# Fitting a nanobody to a helical surface

How does a binder grip a surface that is part oily and part charged? On this alkaline shock protein-related protein from *Deinococcus*, helices display leucine, isoleucine and methionine beside acidic and polar side chains. Covering the greasy groups also strips water from their neighbours, which then need new hydrogen-bond partners.

Target: MATPEVDISKSVLLDIAATTLEGIEGTEIAAAPLKMGEVIRNQPGSRRPRALRVTREGQDVTVDLGLNVDYGRNLLAVSQQAQRAVRENIELMTGLKVRAVNVAVQGVCLPRGQAS

Starting nanobody: EVQLVESGGGVVQPGGSLRLSCAASGFTGRFLWMEWVRQAPGKGPEWVSSIGRLNGKTLYADSVKGRFTISRDNSKNTLYLQMNSLRPEDTALYYCARGYSPRGSLSGLRSDYSSQGTLVTVSS

Here is the predicted structure of the unmutated complex.
Amino acid sequence: MATPEVDISKSVLLDIAATTLEGIEGTEIAAAPLKMGEVIRNQPGSRRPRALRVTREGQDVTVDLGLNVDYGRNLLAVSQQAQRAVRENIELMTGLKVRAVNVAVQGVCLPRGQAS
Amino acid sequence: EVQLVESGGGVVQPGGSLRLSCAASGFTGRFLWMEWVRQAPGKGPEWVSSIGRLNGKTLYADSVKGRFTISRDNSKNTLYLQMNSLRPEDTALYYCARGYSPRGSLSGLRSDYSSQGTLVTVSS
Repeated sequence: MATPEVDISKSVLLDIAATTLEGIEGTEIAAAPLKMGEVIRNQPGSRRPRALRVTREGQDVTVDLGLNVDYGRNLLAVSQQAQRAVRENIELMTGLKVRAVNVAVQGVCLPRGQAS
Repeated sequence: EVQLVESGGGVVQPGGSLRLSCAASGFTGRFLWMEWVRQAPGKGPEWVSSIGRLNGKTLYADSVKGRFTISRDNSKNTLYLQMNSLRPEDTALYYCARGYSPRGSLSGLRSDYSSQGTLVTVSS
């Protein structure tokens, strides 16, 4: 077996992060804000990308994500849960070091018909 | 709906071996970990072992390291636990589970468990 080179793609890291967040009730990944000079795939009429980005610097990983959180949830606690869960899953699955998981709460959702 | 069905339990003497299986059927959804959890009589659930969906990374509780081996067969959607050098303290009802965090270590993350369990009895 050849000596492995650690070459874990950004798409795998994004999949781990996104799947982890699906396990956190009362949240969703927000849409990324539109900005000038968007990449070509963001043509008019297309879906906006998710507010989820992974950056690698050697063996270090930084995750940036925006969340929409259900009304009435503790925003700090939910954000900290997301930070811990994403870090743990990336580190345990890949062996890479997560330098930071930066969370922005971009919106608060009203759960119509589910308020109590 | 997801159905997780385990099998392979039985009665065995100390030092013996058993192999547990867990078949998943129905909607499988997205998850990151498949796991074995056990519950001895009169005790709470105890995590045993996990295997990662994406890369097969394995994790073991200290009490079973070197004796148990978790594995999976994606073509048959089946999880296995090979248990060797069994001890009386391994006696428990064994469940399989899947979820979004390993070892149930992250409070509030969703996990699905099998409903029945398979009984392993290790007696002299």

All structures and binding outcomes here are computed predictions, not laboratory measurements. Numbering runs sequentially along each chain, without an antibody scheme. Each round mutates the incumbent, the best nanobody so far, and is judged against it.

## Around target Asn89 and Met93

Problem, round 1: Binder Leu32 rests against target Thr19, Thr20, Asn89 and Met93, while Lys57 grazes target Leu92. May I ask whether p.Leu32Tyr + p.Lys57Arg is bad news for binding?

Solution: Yes, the prediction is very bad news, and no reliable binding geometry emerges. Tyrosine may crowd leucine's space, though either mutation could be responsible.

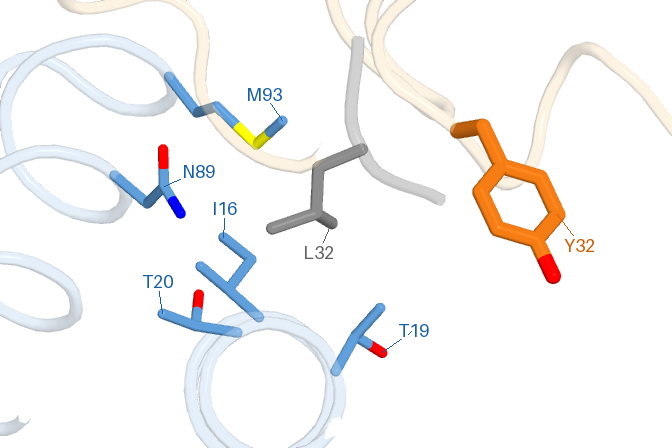
The p.Leu32Tyr mutation overlaid on the incumbent's pose, with the old side chain gray, the new one orange, and target residues including Thr19, Asn89 and Met93 blue. In every panel, a dashed line is a polar contact in that particular model; only those that persist from model to model count as bonds in the text.

Problem, round 2: Binder Trp33 hydrogen-bonds to target Asn89 and covers target Leu92 and Met93; Ser101 brushes that same asparagine. Is p.Trp33Thr + p.Ser101Gly positive, negative or null for affinity?

Solution: Negative, the prediction says, with an uncertain pose. Threonine is probably too short to replace a ring that supplies both polar and greasy contacts.

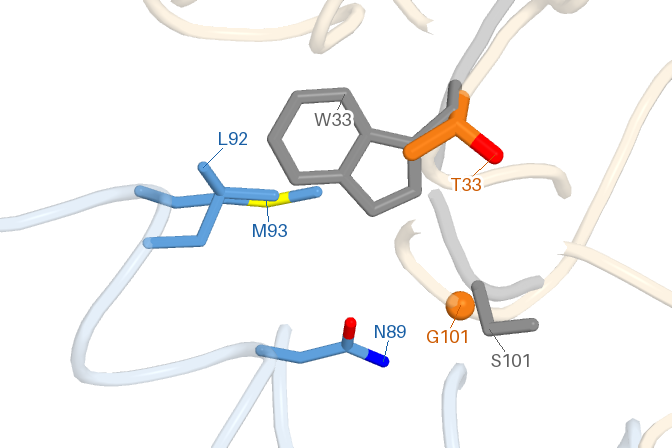
The p.Trp33Thr + p.Ser101Gly pair beside target Asn89, Leu92 and Met93.

Problem, round 3: Binder Asn55 touches target Met93 and hydrogen-bonds to its backbone; Pro102 lies against target Glu88 and Leu92. Is p.Asn55Tyr + p.Pro102Tyr worth synthesizing for tighter binding?

Solution: No, predicted binding is far worse, with no convincing placement. These compact sites may not accommodate rings this large.

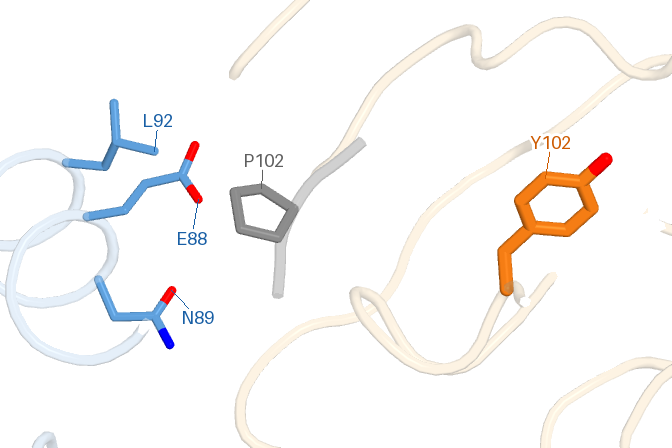
An overlay of p.Pro102Tyr near target Glu88, Asn89 and Leu92.

Problem, round 4: Binder Gly52 just reaches target Met93, and Ser105 has no consistent target partner. Is p.Gly52Arg + p.Ser105Arg bad news?

Solution: Yes, computed binding falls sharply and the pose is unresolved. Arginine plausibly overfills the space beside the methionine.

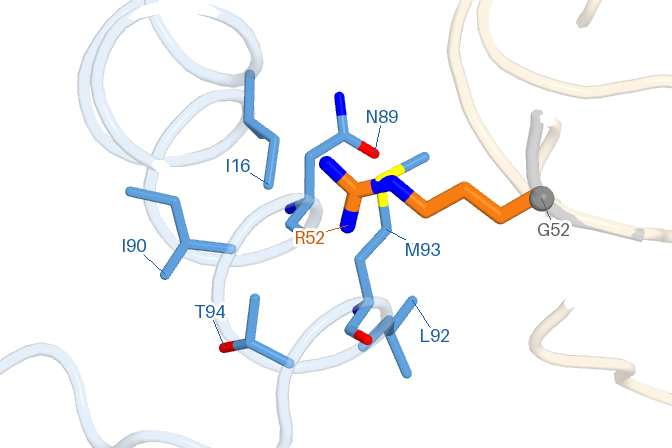
An overlay of p.Gly52Arg near target Ile16, Leu92 and Met93.

Problem, round 5: Binder Leu32 still sits among target Thr19, Thr20, Asn89 and Met93. How does p.Leu32Tyr alone rate for affinity?

Solution: Strongly negative, as modelled, without a dependable pose. In this background tyrosine is enough to do the damage, perhaps through crowding.

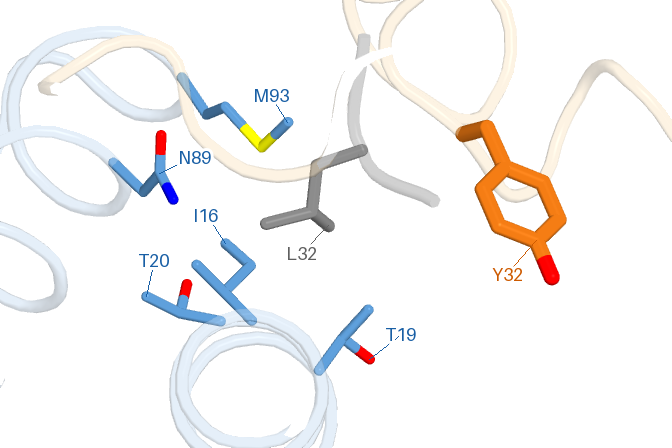
An overlay of p.Leu32Tyr among target Thr19, Thr20, Asn89 and Met93.

Problem, round 6: Binder Leu32 and Trp33 both contact target Asn89 and Met93. Is p.Leu32Ile + p.Trp33Tyr worth making?

Solution: No, it is expected to bind far worse, and its placement is unclear. Both swaps preserve chemical class, so exact shape seems to matter at one or both positions.

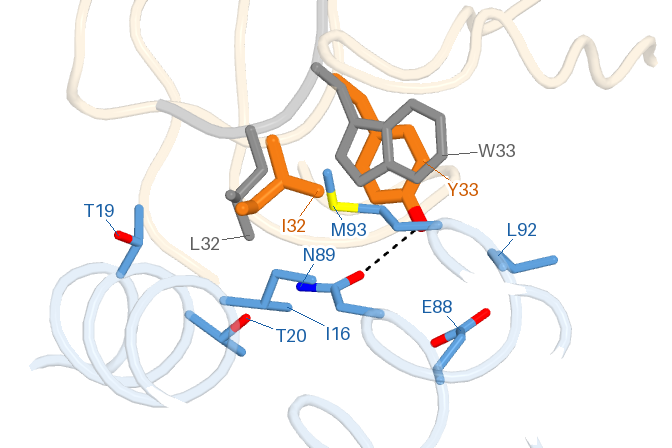
The p.Leu32Ile + p.Trp33Tyr pair beside target Thr19, Asn89, Leu92 and Met93.

Problem, round 7: Binder Gly52 and Lys57 only skim target Met93 and Leu92, respectively. Is p.Gly52Ala + p.Lys57Arg bad news?

Solution: No, it's good news: predicted binding improves, and both mutations enter the incumbent. Binder Ala52 nestles against target Met93, and Arg57 hydrogen-bonds to the backbone of target Leu92. A methyl group may fit at position 52 where arginine cannot, but either new contact could explain the gain.

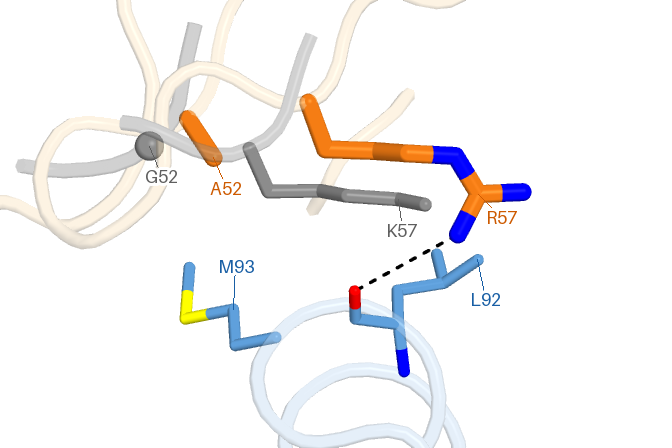
The p.Gly52Ala + p.Lys57Arg pair beside target Leu92 and Met93.

Problem, round 8: Binder Ser101 lightly touches target Asn89. Is p.Ser101Gly positive, negative or null?

Solution: Positive for predicted affinity, so it carries forward. Glycine makes the same faint contact, leaving the gain unexplained. The result does point toward p.Trp33Thr as the trouble in round 2.

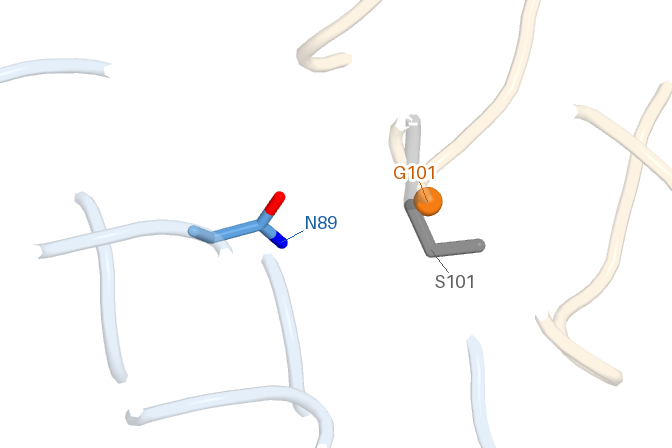
The p.Ser101Gly mutation beside target Asn89.

## Across the helices to target Gly23 and Gln81

Problem, round 9: Binder Trp33 spans target Asn89, Leu92 and Met93, while the backbone of binder Gly108 hydrogen-bonds to target Gln81. Is p.Trp33Ile + p.Gly108His worth synthesizing?

Solution: No, modelled binding is much poorer, with no trustworthy pose. Isoleucine lacks tryptophan's hydrogen-bond donor, and histidine may also distort its loop.

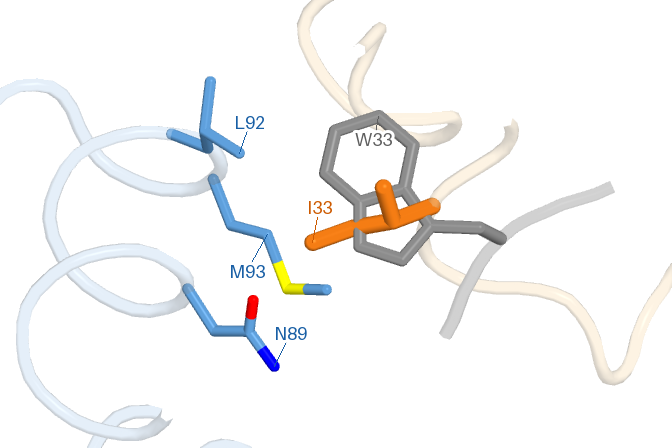
The p.Trp33Ile mutation beside target Asn89, Leu92 and Met93.

Problem, round 10: Binder Leu32 contacts target Thr19, Thr20, Asn89 and Met93; Arg110 hydrogen-bonds to the target backbone at Glu22 and Gly23. Is p.Leu32Tyr + p.Arg110Lys bad news?

Solution: No, it's good news for predicted binding, and this becomes the incumbent. Binder Tyr32 leans on target Thr19, while Lys110 keeps the backbone bonds and also touches target Glu25. Binder Phe31 now meets target Asp15, Ile16 and Thr19. In exchange, binder Arg30 loses its salt bridge to target Glu22, and Ala52 its packing against target Met93.

Why is tyrosine tolerated now? These shifts suggest the interface settles differently, perhaps helped by binder Lys110, Ala52 or Gly101. Nothing shows that tyrosine itself helps.

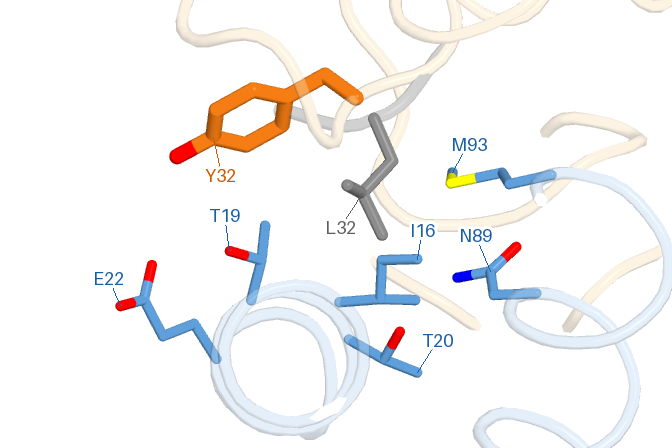
The p.Leu32Tyr mutation near target Ile16, Thr19, Glu22 and Met93.

Problem, round 11: Binder Leu54 grazes target Val12, Ile16 and Met93; Asn55 hydrogen-bonds to the target backbone at Leu92 and Met93. How does p.Leu54Asn + p.Asn55Leu rate?

Solution: Strongly negative for computed affinity, with no settled pose. Leucine's side chain cannot make those bonds, and the swap probably puts a polar group beside oily ones.

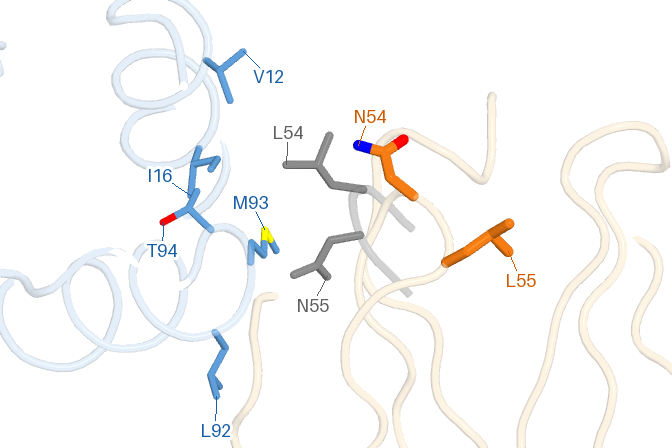
An overlay of p.Leu54Asn + p.Asn55Leu near target Val12, Ile16, Leu92 and Met93.

Problem, round 12: Binder Trp33 engages target Asn89, Leu92 and Met93, while Lys110 meets target Glu22, Gly23 and Glu25. Is p.Trp33Thr + p.Lys110Arg worth making?

Solution: No, predicted binding drops steeply and the geometry is doubtful. Losing tryptophan is the likelier cause, though binder Tyr32 may depend on Lys110.

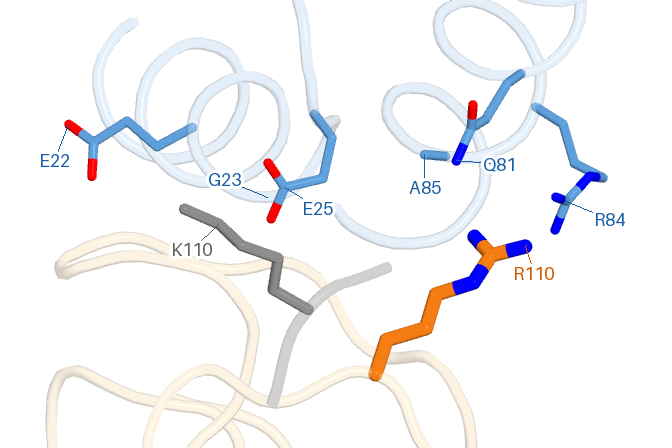
An overlay of p.Lys110Arg near target Glu22, Gly23 and Glu25.

Problem, round 13: Binder Tyr32 touches target Thr19, and Lys110 lies along target Glu22, Gly23 and Glu25. Is p.Tyr32Ser + p.Lys110Tyr bad news?

Solution: Yes, very bad news in the prediction. Binder Ser32 merely brushes target Met93, and Tyr110 holds target Gly23 but neither glutamate. Binder Gly108 loses its bond to target Gln81, although Leu54 gains packing against target Met93. Removing a positive charge beside acidic residues may hurt, as may shrinking position 32.

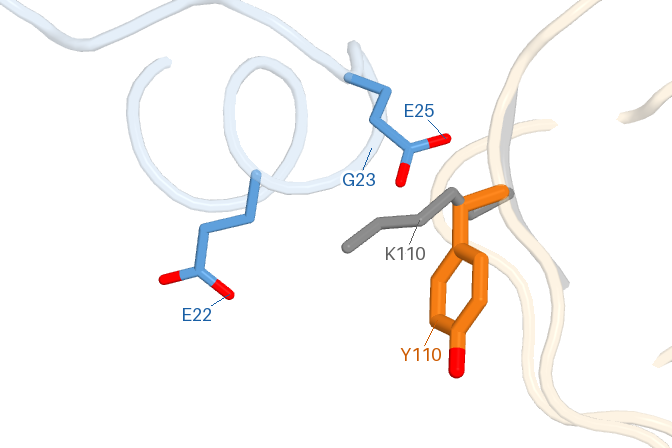
The p.Lys110Tyr mutation beside target Glu22, Gly23 and Glu25.

## From target Arg84 across to Asp15

Problem, round 14: Binder Gly101 and Ser107 make glancing contact with target Asn89 and Arg84, respectively. Is p.Gly101Arg + p.Ser107Lys positive, negative or null?

Solution: Heavily negative for predicted affinity, with no credible pose. Position 101 may lack room, and lysine could repel target Arg84.

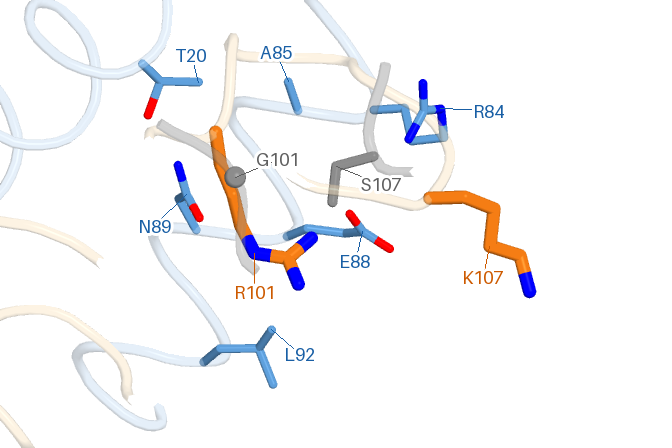
An overlay of p.Gly101Arg + p.Ser107Lys near target Arg84, Glu88 and Asn89.

Problem, round 15: Binder Trp33 covers target Leu92 and Met93 and bonds to target Asn89; Lys110 bonds to target Glu22 and Gly23. Is p.Trp33Gly + p.Lys110Arg worth synthesizing?

Solution: No, it is expected to bind much worse and cannot be placed reliably. Deleting the ring probably leaves a gap, though arginine's effect is not separated out.

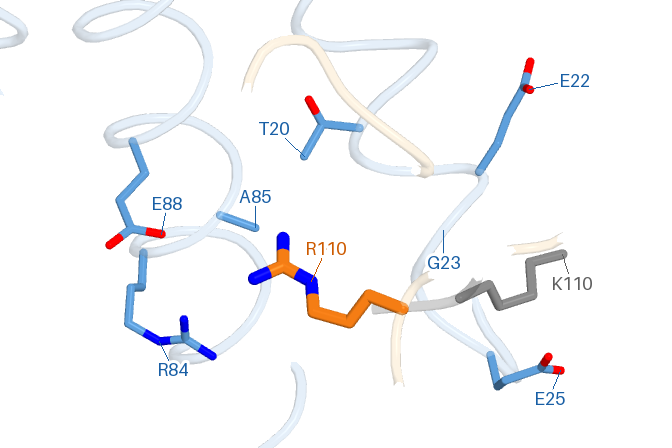
An overlay of p.Lys110Arg near target Glu22, Gly23, Glu25 and Ala85.

Problem, round 16: Binder Phe31 lies over target Asp15, Ile16 and Thr19, and Trp33 over target Asn89, Leu92 and Met93. Is p.Phe31Trp + p.Trp33His bad news?

Solution: Yes, modelled binding is far weaker, and the pose is uncertain. Histidine can hydrogen-bond but may cover too little surface, while tryptophan may crowd position 31.

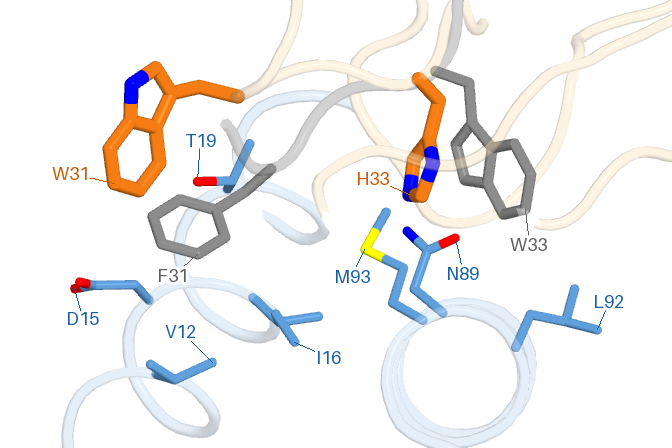
An overlay of p.Phe31Trp + p.Trp33His near target Asp15, Ile16, Asn89 and Met93.

## The whole interface

The best design comes from round 10 and carries p.Leu32Tyr + p.Gly52Ala + p.Lys57Arg + p.Ser101Gly + p.Arg110Lys. It is predicted to bind far better than the start, with a confidently modelled interface.

Final nanobody: EVQLVESGGGVVQPGGSLRLSCAASGFTGRFYWMEWVRQAPGKGPEWVSSIARLNGRTLYADSVKGRFTISRDNSKNTLYLQMNSLRPEDTALYYCARGYGPRGSLSGLKSDYSSQGTLVTVSS

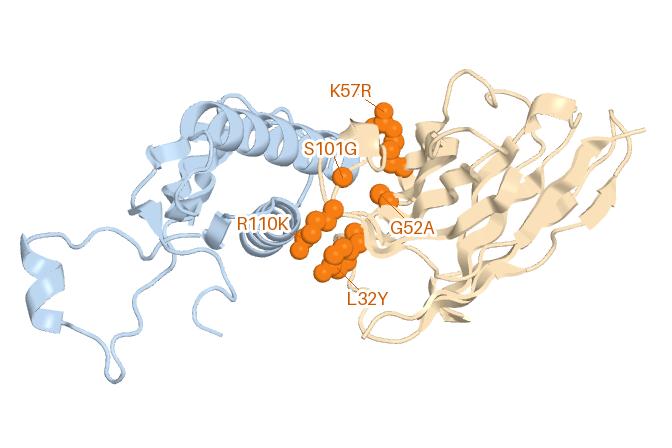
The final complex, with the target pale blue, the binder pale orange and side chains that differ from the start as orange spheres.

At the centre, the predictions favor greasy contact paired with hydrogen bonding. Binder Trp33 covers target Leu92 and Met93 while bonding to target Asn89, and binder Asn55 offers a small amide to the nearby backbone. Every variant replacing either fares worse, though always alongside another mutation.

Around them, the rings of binder Phe31, Tyr32 and Tyr100 gather at target Thr19, with Tyr32 tolerated only in the later background. Binder Pro102 and Leu109 add nonpolar packing, and the backbone of Gly108 bonds to target Gln81. Positive side chains meet the acidic patches: binder Arg103 pairs with target Glu88, and Lys110 lies beside target Glu22 and Glu25.

The predictions also favor small residues at binder positions 52 and 101. They argue against bulk there, against trading hydrogen-bond donors for grease, and against assuming that a mutation behaves alike in every background.